# Reading the interface of a thioesterase minibinder

The target is a thioesterase/thiol ester dehydrase-isomerase from Pezizomycotina.

Target sequence: MGGLHGGAVALIFDITTSTAIIALSQPGFWDAGHVSRNLNCTYLRPVVEGQKILVESEVVTLGKRMAMTRAVIKTEDGKVCCTCEHGKVAVGGPGM

Starting binder: NFRLRVEIDNDGIKFSLIKRKRKRKDDDDDDDDDDEVAIVSGEFPLNDNNIDKIISELRILQRAVRQLVREVADEDLSDEELQAKFEEILKQQ

A model of the two together, with the target as the first chain:
């Protein structure tokens, strides 16, 4: 029985939460890159290889320089496997 | 508010960028207030559940979203026009 290791889960969260921020970006606003301040994962239930999973990510707050995002990986029947809180900082702020 | 929803299984990755309508002043609509409107959606076929492939496709998705928001800045596109633009961008990846 294979499964997603914790590093892969973290990378999926990093990409999907970052993409949620990018979807809200505009010229001069979160469009020049951003870096993680923290990425906190909680592993509650293993994800079995081949299992259908749902990854949902969202932006909780989005200021000029700081953002907070959250994400979850769930099974098809709604059981939570992993959660993520991801704090990010915009790069290339005003004054450049 | 946006949510990125990604479904992953052996057949592929299906994704949607979803705008959730939160302006429910009427509390009685909360039992069905999830009129979620997908802004863009798409899918990547997978032949197996290979983690390297999953990560690669998610990075392609991210690049496509970045290009989309840059190309449609200052434009007032319909939902259909936005989706068509996104699909065009995905083909370029």
């Amino acid at each position: 029985m294979g499964g997603l290791h914790g590093g892969a889960v973290a990378l999926i969260f990093d990409i999907t939460t970052s993409t949620a921020i990018i979807a809200l970006s505009q010229p001069g606003f979160w469009d020049a890159g951003h870096v993680s301040r923290n990425l906190n994962c909680t592993y509650l239930r293993p994800v079995v290889e081949g299992q259908k999973i749902l990854v949902e990510s969202e932006v909780v707050t989005l200021g000029k320089r700081m953002a907070m995002t959250r994400a979850v990986i769930k099974t098809e029947d709604g059981k939570v496997c992993c959660t993520c809180e991801h704090g990010k900082v915009a790069v290339g702020g005003p004054g450049m | 508010n946006f949510r990125l929803r990604v479904e992953i299984d052996n057949d592929g990755i299906k994704f949607s960028l979803i705008k959730r309508k939160r302006k429910r002043k009427d509390d009685d609509d909360d039992d069905d207030d999830d009129d979620e409107v997908a802004i863009v959606s798409g899918e990547f076929p997978l032949n197996d559940n290979n983690i390297d492939k999953i990560i690669s496709e998610l990075r392609i998705l991210q690049r496509a979203v970045r290009q989309l928001v840059r190309e449609v800045a200052d434009e007032d596109l319909s939902d259909e026009e936005l989706q068509a633009k996104f699909e065009e961008i995905l083909k370029q990846q």

All structures and outcomes here are computed, not measured, and real binding may differ.

## The binder's first strand

What is the effect of E7L and N49M on binding?

Prediction: Neutral. The binder's E7 forms a salt bridge with target K52, whereas leucine only rests against that lysine. In a binder loop, M49 largely gives up the asparagine's contact with target E49 and G50. Neither original interaction appears essential, and the starting design stays.

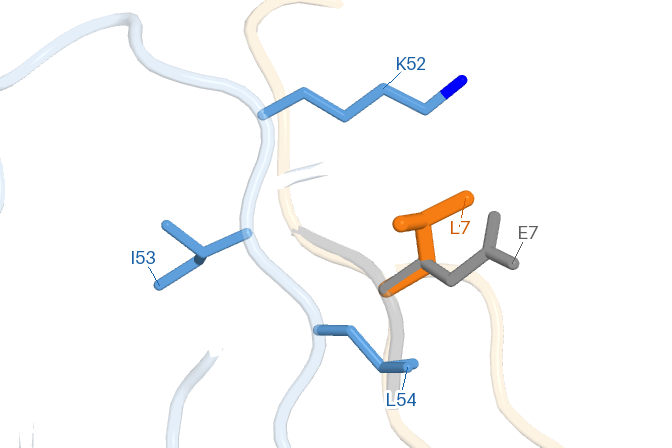
E7L beside target K52, I53 and L54, with the old side chain gray, the new one orange and target residues blue. The close-ups each come from a single predicted structure, whose polar contacts are dashed; some don't hold up in repeat predictions, and the text doesn't count them.

How would binding shift if the binder took on F2W, R3Y, L4Y and E7L?

Prediction: It would likely weaken. On the target, W2 reaches A23 as well as L24, Y3 leans on E58, and L7 trades the salt bridge for contact with K52 and L54. Y4 keeps leucine's contacts with target T16 and T19 and its backbone hydrogen bond to S57. The added bulk may fit poorly, but the contacts reveal no culprit.

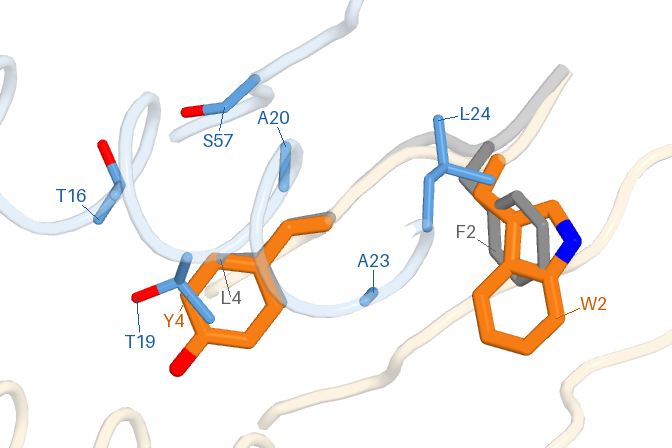
L4Y and F2W with target T16, T19, A20, A23, L24 and S57.

How do F2Y and R20N alter the interaction?

Prediction: They leave it about the same. Tyrosine keeps phenylalanine's contact with target L24 and adds A23, a conservative exchange of rings. Binder position 20, on the second strand, has no lasting contact either way.

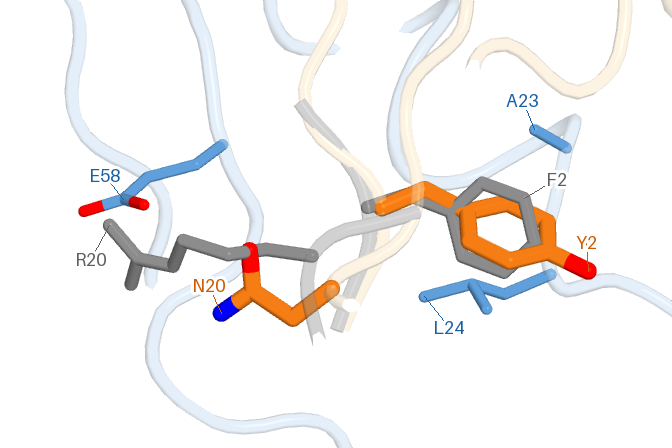
F2Y and R20N, with target A23, L24 and E58.

## The binder's helix and N-terminus

With I55R and V69F, would the binder hold the target more firmly?

Prediction: No, about as firmly as before. On the binder's helix, I55 lies against the target's hydrophobic L11, I12 and I15, while arginine keeps only L11. F69 meets target A23 just as valine does. Small gains elsewhere, such as binder I51 reaching target L11, may offset the loss.

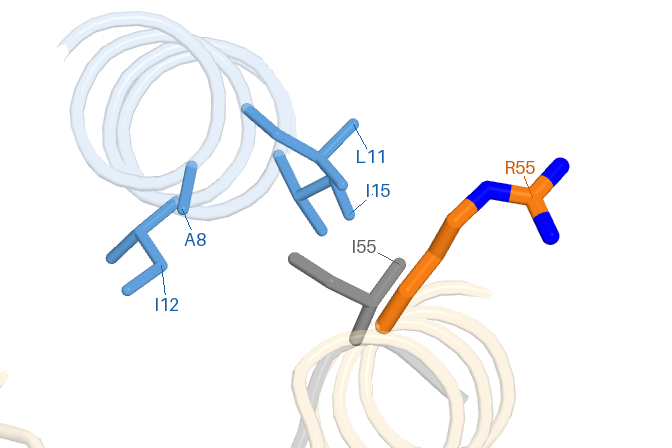
I55R facing target A8, L11, I12 and I15.

Does the variant with V69A and D74G make a stronger or a weaker binder than the best design so far?

Prediction: Neither; it binds about equally. The shorter A69 leaves target A23 and only grazes I22 and S25, while binder R70 loses its hydrogen bond to the backbone of target D31. Binder position 74 stays off the interface. This end of the helix seems forgiving.

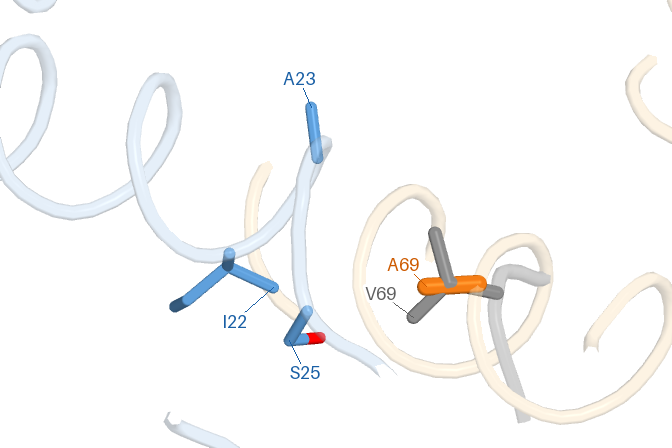
V69A near target I22, A23 and S25.

Is binding better after F2L and V69A, or not?

Prediction: Better, yes. Where the binder's F2 meets only target L24, leucine nestles against A20, A23 and L24 and makes a backbone hydrogen bond with V59. A flexible aliphatic side chain may let the strand settle closer. A69 again loses target A23. Since V69A brought no gain alongside D74G, F2L is the likelier cause, though it is not tested alone. Both changes carry forward in the new best design so far.

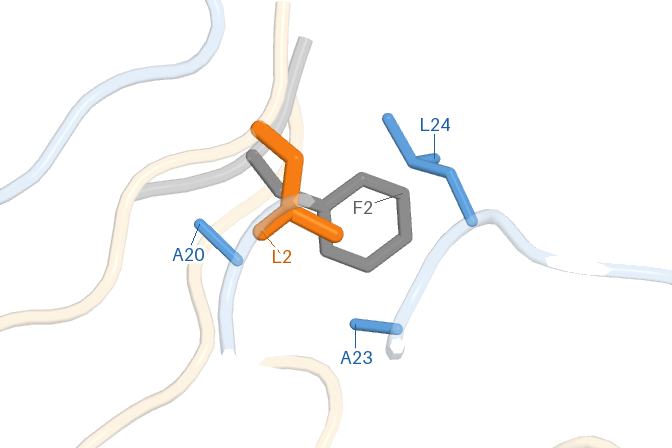
F2L against target A20, A23 and L24.

What do N1Q and R59F do to binding?

Prediction: Neutral. The binder's N1 hydrogen-bonds to target E58, while the longer glutamine merely brushes V59 and V60. On the binder's helix, F59 covers target I15 as arginine does, suggesting that this contact needs carbon surface more than charge.

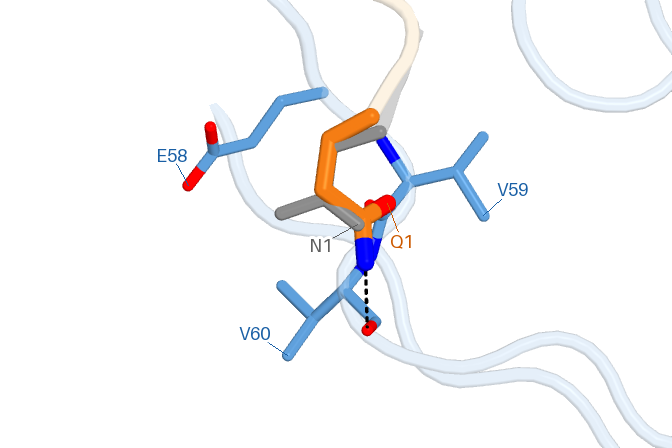
N1Q near target E58, V59 and V60.

Where would L2I, R3N, I55R and R59I take binding?

Prediction: It would probably not shift. The strand's tip rearranges: I2 leaves target A20, A23 and L24 for E56 and loses the bond to V59, but N3 now hydrogen-bonds to the backbones of target S57 and V59, perhaps compensating. On the helix, R55 gives up target I15, while I59 keeps it.

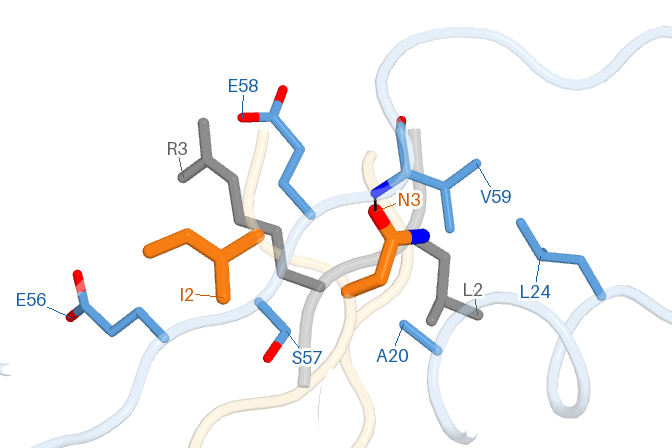
L2I and R3N with target A20, L24 and E56 through V59, the old binder laid onto the new pose.

## Along the target's helix

What happens to the interaction with N1I, L17I, L58F and Q62M?

Prediction: It is greatly diminished. The binder's Q62 hydrogen-bonds to target T19 and the backbone of I15. Methionine still touches T19 and I22 but makes neither bond. F58 keeps leucine's partners, target I12, I15 and T16. I1 loses the bond to target E58, I17 leaves A23, and binder L2 loses target A20 and V59. The missing polar anchor is a plausible cause, but only one of several.

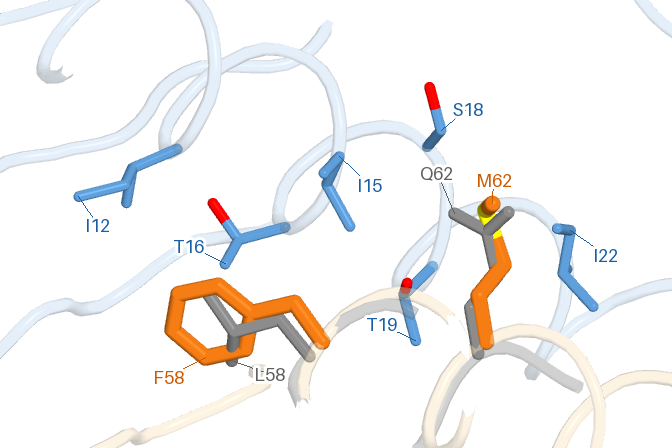
Q62M and L58F over target I12, I15, T16, S18, T19 and I22.

Would a binder carrying L4F, I55Y, A69V and A73E grip more firmly?

Prediction: No, far less firmly. F4 and Y55 keep their predecessors' contacts, and V69 regains target A23, but E73 loses alanine's contact with target P27. Binder L2 also loses its backbone bond to target V59, and binder L58 slips off target I12. The larger rings may be pushing neighbouring residues out of place.

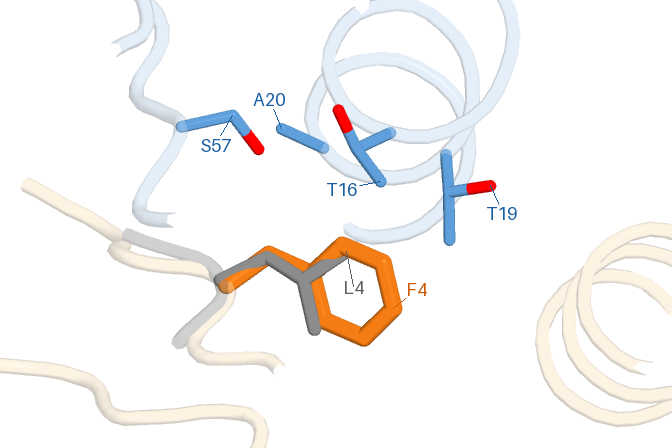
L4F beside target T16, T19, A20 and S57.

Is the L2F and Q62E variant stronger or weaker than the best design so far?

Prediction: Weaker. F2 falls back to target L24 alone, without the backbone bond to V59. E62 retains target I22 but loses glutamine's hydrogen bonds to I15 and T19. Glutamate has glutamine's shape yet normally cannot donate a hydrogen bond to a backbone carbonyl. Either change could account for the decline.

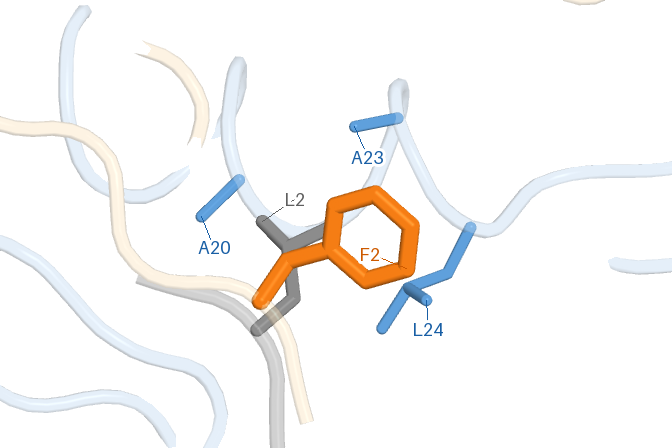
L2F at target A20, A23 and L24.

## Around target K52

Do D9F and R66K improve binding, or not?

Prediction: They do not. It is worse. At the end of the binder's first strand, F9 touches target Q51 as well as aspartate's partner K52. On the helix, K66 keeps arginine's contact with target I22. Binder N1 even gains hydrogen bonds to the target backbone, so the contacts do not explain the result, though a ring may suit this polar patch poorly.

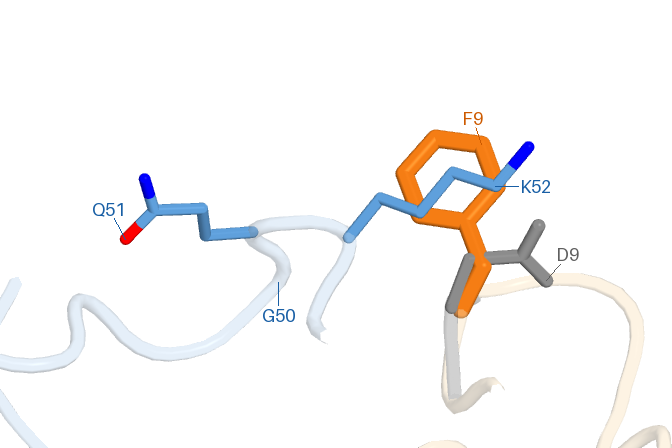
D9F beside target G50, Q51 and K52.

What verdict sums up the effect of E7A, D9T, N10R and L46E on binding?

Prediction: Positive. The binder's E7 by now only skims target K52, I53 and L54, as does alanine. T9 keeps the contact with target K52, and the binder's loop residues R10 and E46 make no lasting contact. The interface offers no clear explanation, and no single change can be credited. All four carry forward in the new best design so far.

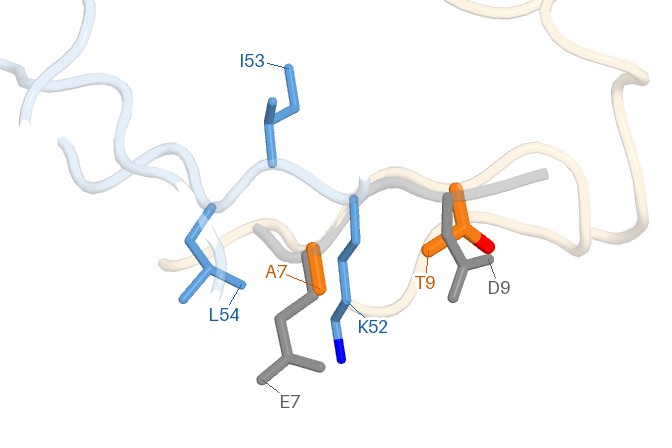
E7A and D9T along target K52, I53 and L54.

## The binder's strands and helix together

How would binding respond to L4F, R5L, I55L and L58P?

Prediction: It would likely weaken sharply. F4 and L55 preserve the old contacts, but L5 cannot form arginine's salt bridge with target E56. P58 loses target I12, and proline, lacking a backbone NH, tends to disrupt a helix. Binder L2 also lets go of target A20 and V59, so the damage may have several sources.

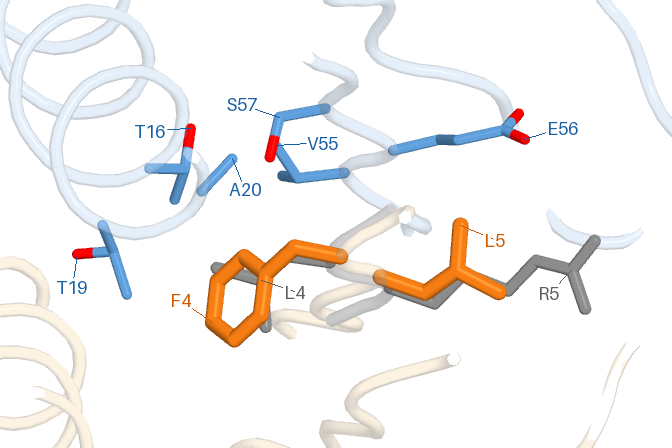
L4F and R5L with target T16, T19, A20, V55, E56 and S57.

How is the interaction altered by N1L, L2N, V6L and L58D?

Prediction: It is severely diminished. L1 loses its hydrogen bond to target V59, and polar N2 abandons A20, A23, L24 and the backbone pairing. L6 stays paired with target V55 and adds side-chain contact. D58 gains a hydrogen bond to target T19 but loses I12, and placing a charge against this hydrophobic surface is probably costly.

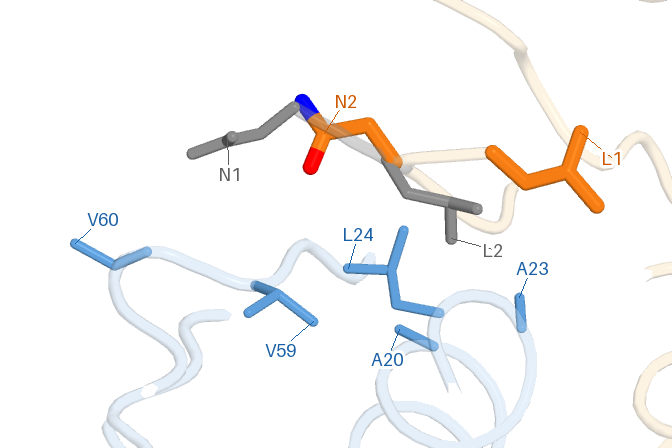
L2N and N1L near target A20, A23, L24, V59 and V60.

Would E36F and D52A give the binder a firmer hold?

Prediction: No, about the same hold. Position 36 on the binder's third strand and position 52 on its helix make no lasting target contact before or after, which fits the outcome.

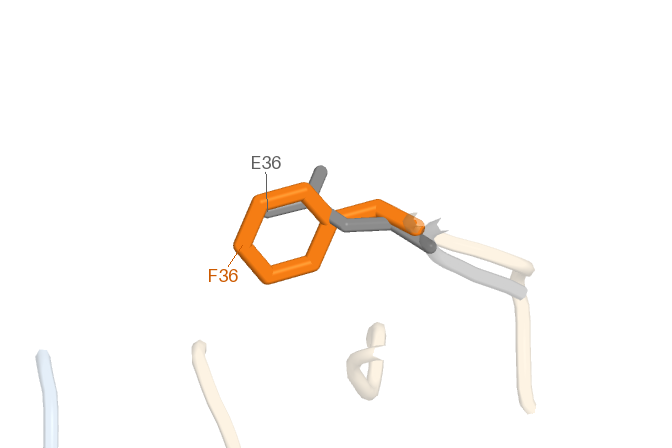
E36F, with no target residue close enough to be drawn.

Which describes the V6Y and I51V variant: stronger than the best design so far, or weaker?

Prediction: Weaker. Y6 keeps the backbone bond to target V55 and adds side-chain contact with T16 and V55. The shorter V51, on the binder's helix, keeps target L4 but loses A8. Binder L2 again loses target A20 and V59, hinting that the ring may displace the strand, though the two changes are not separated.

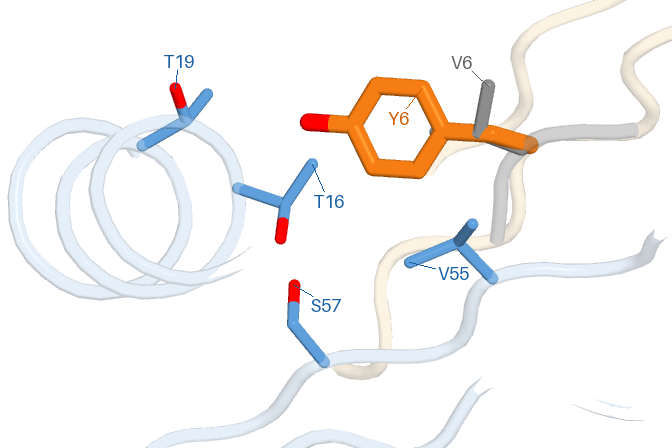
V6Y among target T16, T19, V55 and S57.

## The complete interface

The best design overall combines F2L, E7A, D9T, N10R, L46E and V69A. It is predicted to bind better than the starting design, with a confidently modelled interface.

Final binder: NLRLRVAITRDGIKFSLIKRKRKRKDDDDDDDDDDEVAIVSGEFPENDNNIDKIISELRILQRAVRQLAREVADEDLSDEELQAKFEEILKQQ

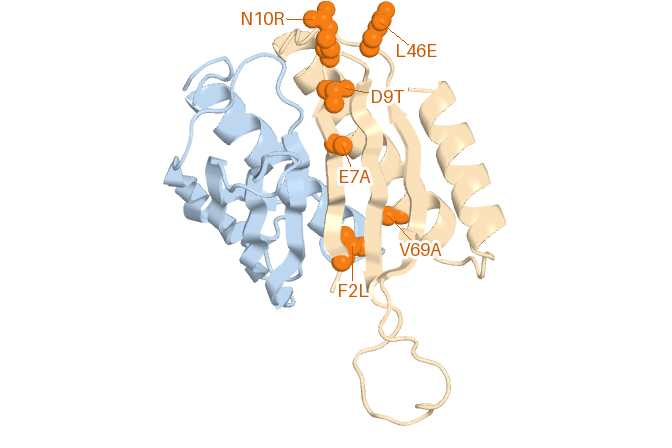
The final complex, with the target pale blue, the binder pale orange and side chains that differ from the start as orange spheres.

## What this target wants

The predictions favor a strand paired along the target's edge, with binder positions 2, 4, 6 and 8 hydrogen-bonded to the backbones of target V59, S57, V55 and I53. Modest aliphatic side chains suit it: leucine at 2 against target A20, A23 and L24, leucine at 4 against T16 and T19, and valine at 6. Binder R5 adds a salt bridge to target E56.

They also favor a helix presenting I51, I55 and L58 to the target's hydrophobic L4, A8, L11, I12 and I15. Binder Q62 supplies a neutral amide for target T19 and the I15 backbone, while V65, R66 and A73 continue the contact over target I22, A23 and P27. Binder positions 7, 59 and 69 look tolerant.

The predictions disfavor variants with rings at binder positions 4, 6 or 9, proline, aspartate or phenylalanine at 58, or methionine or glutamate at 62. All these changes came with others, so each warning is an inference.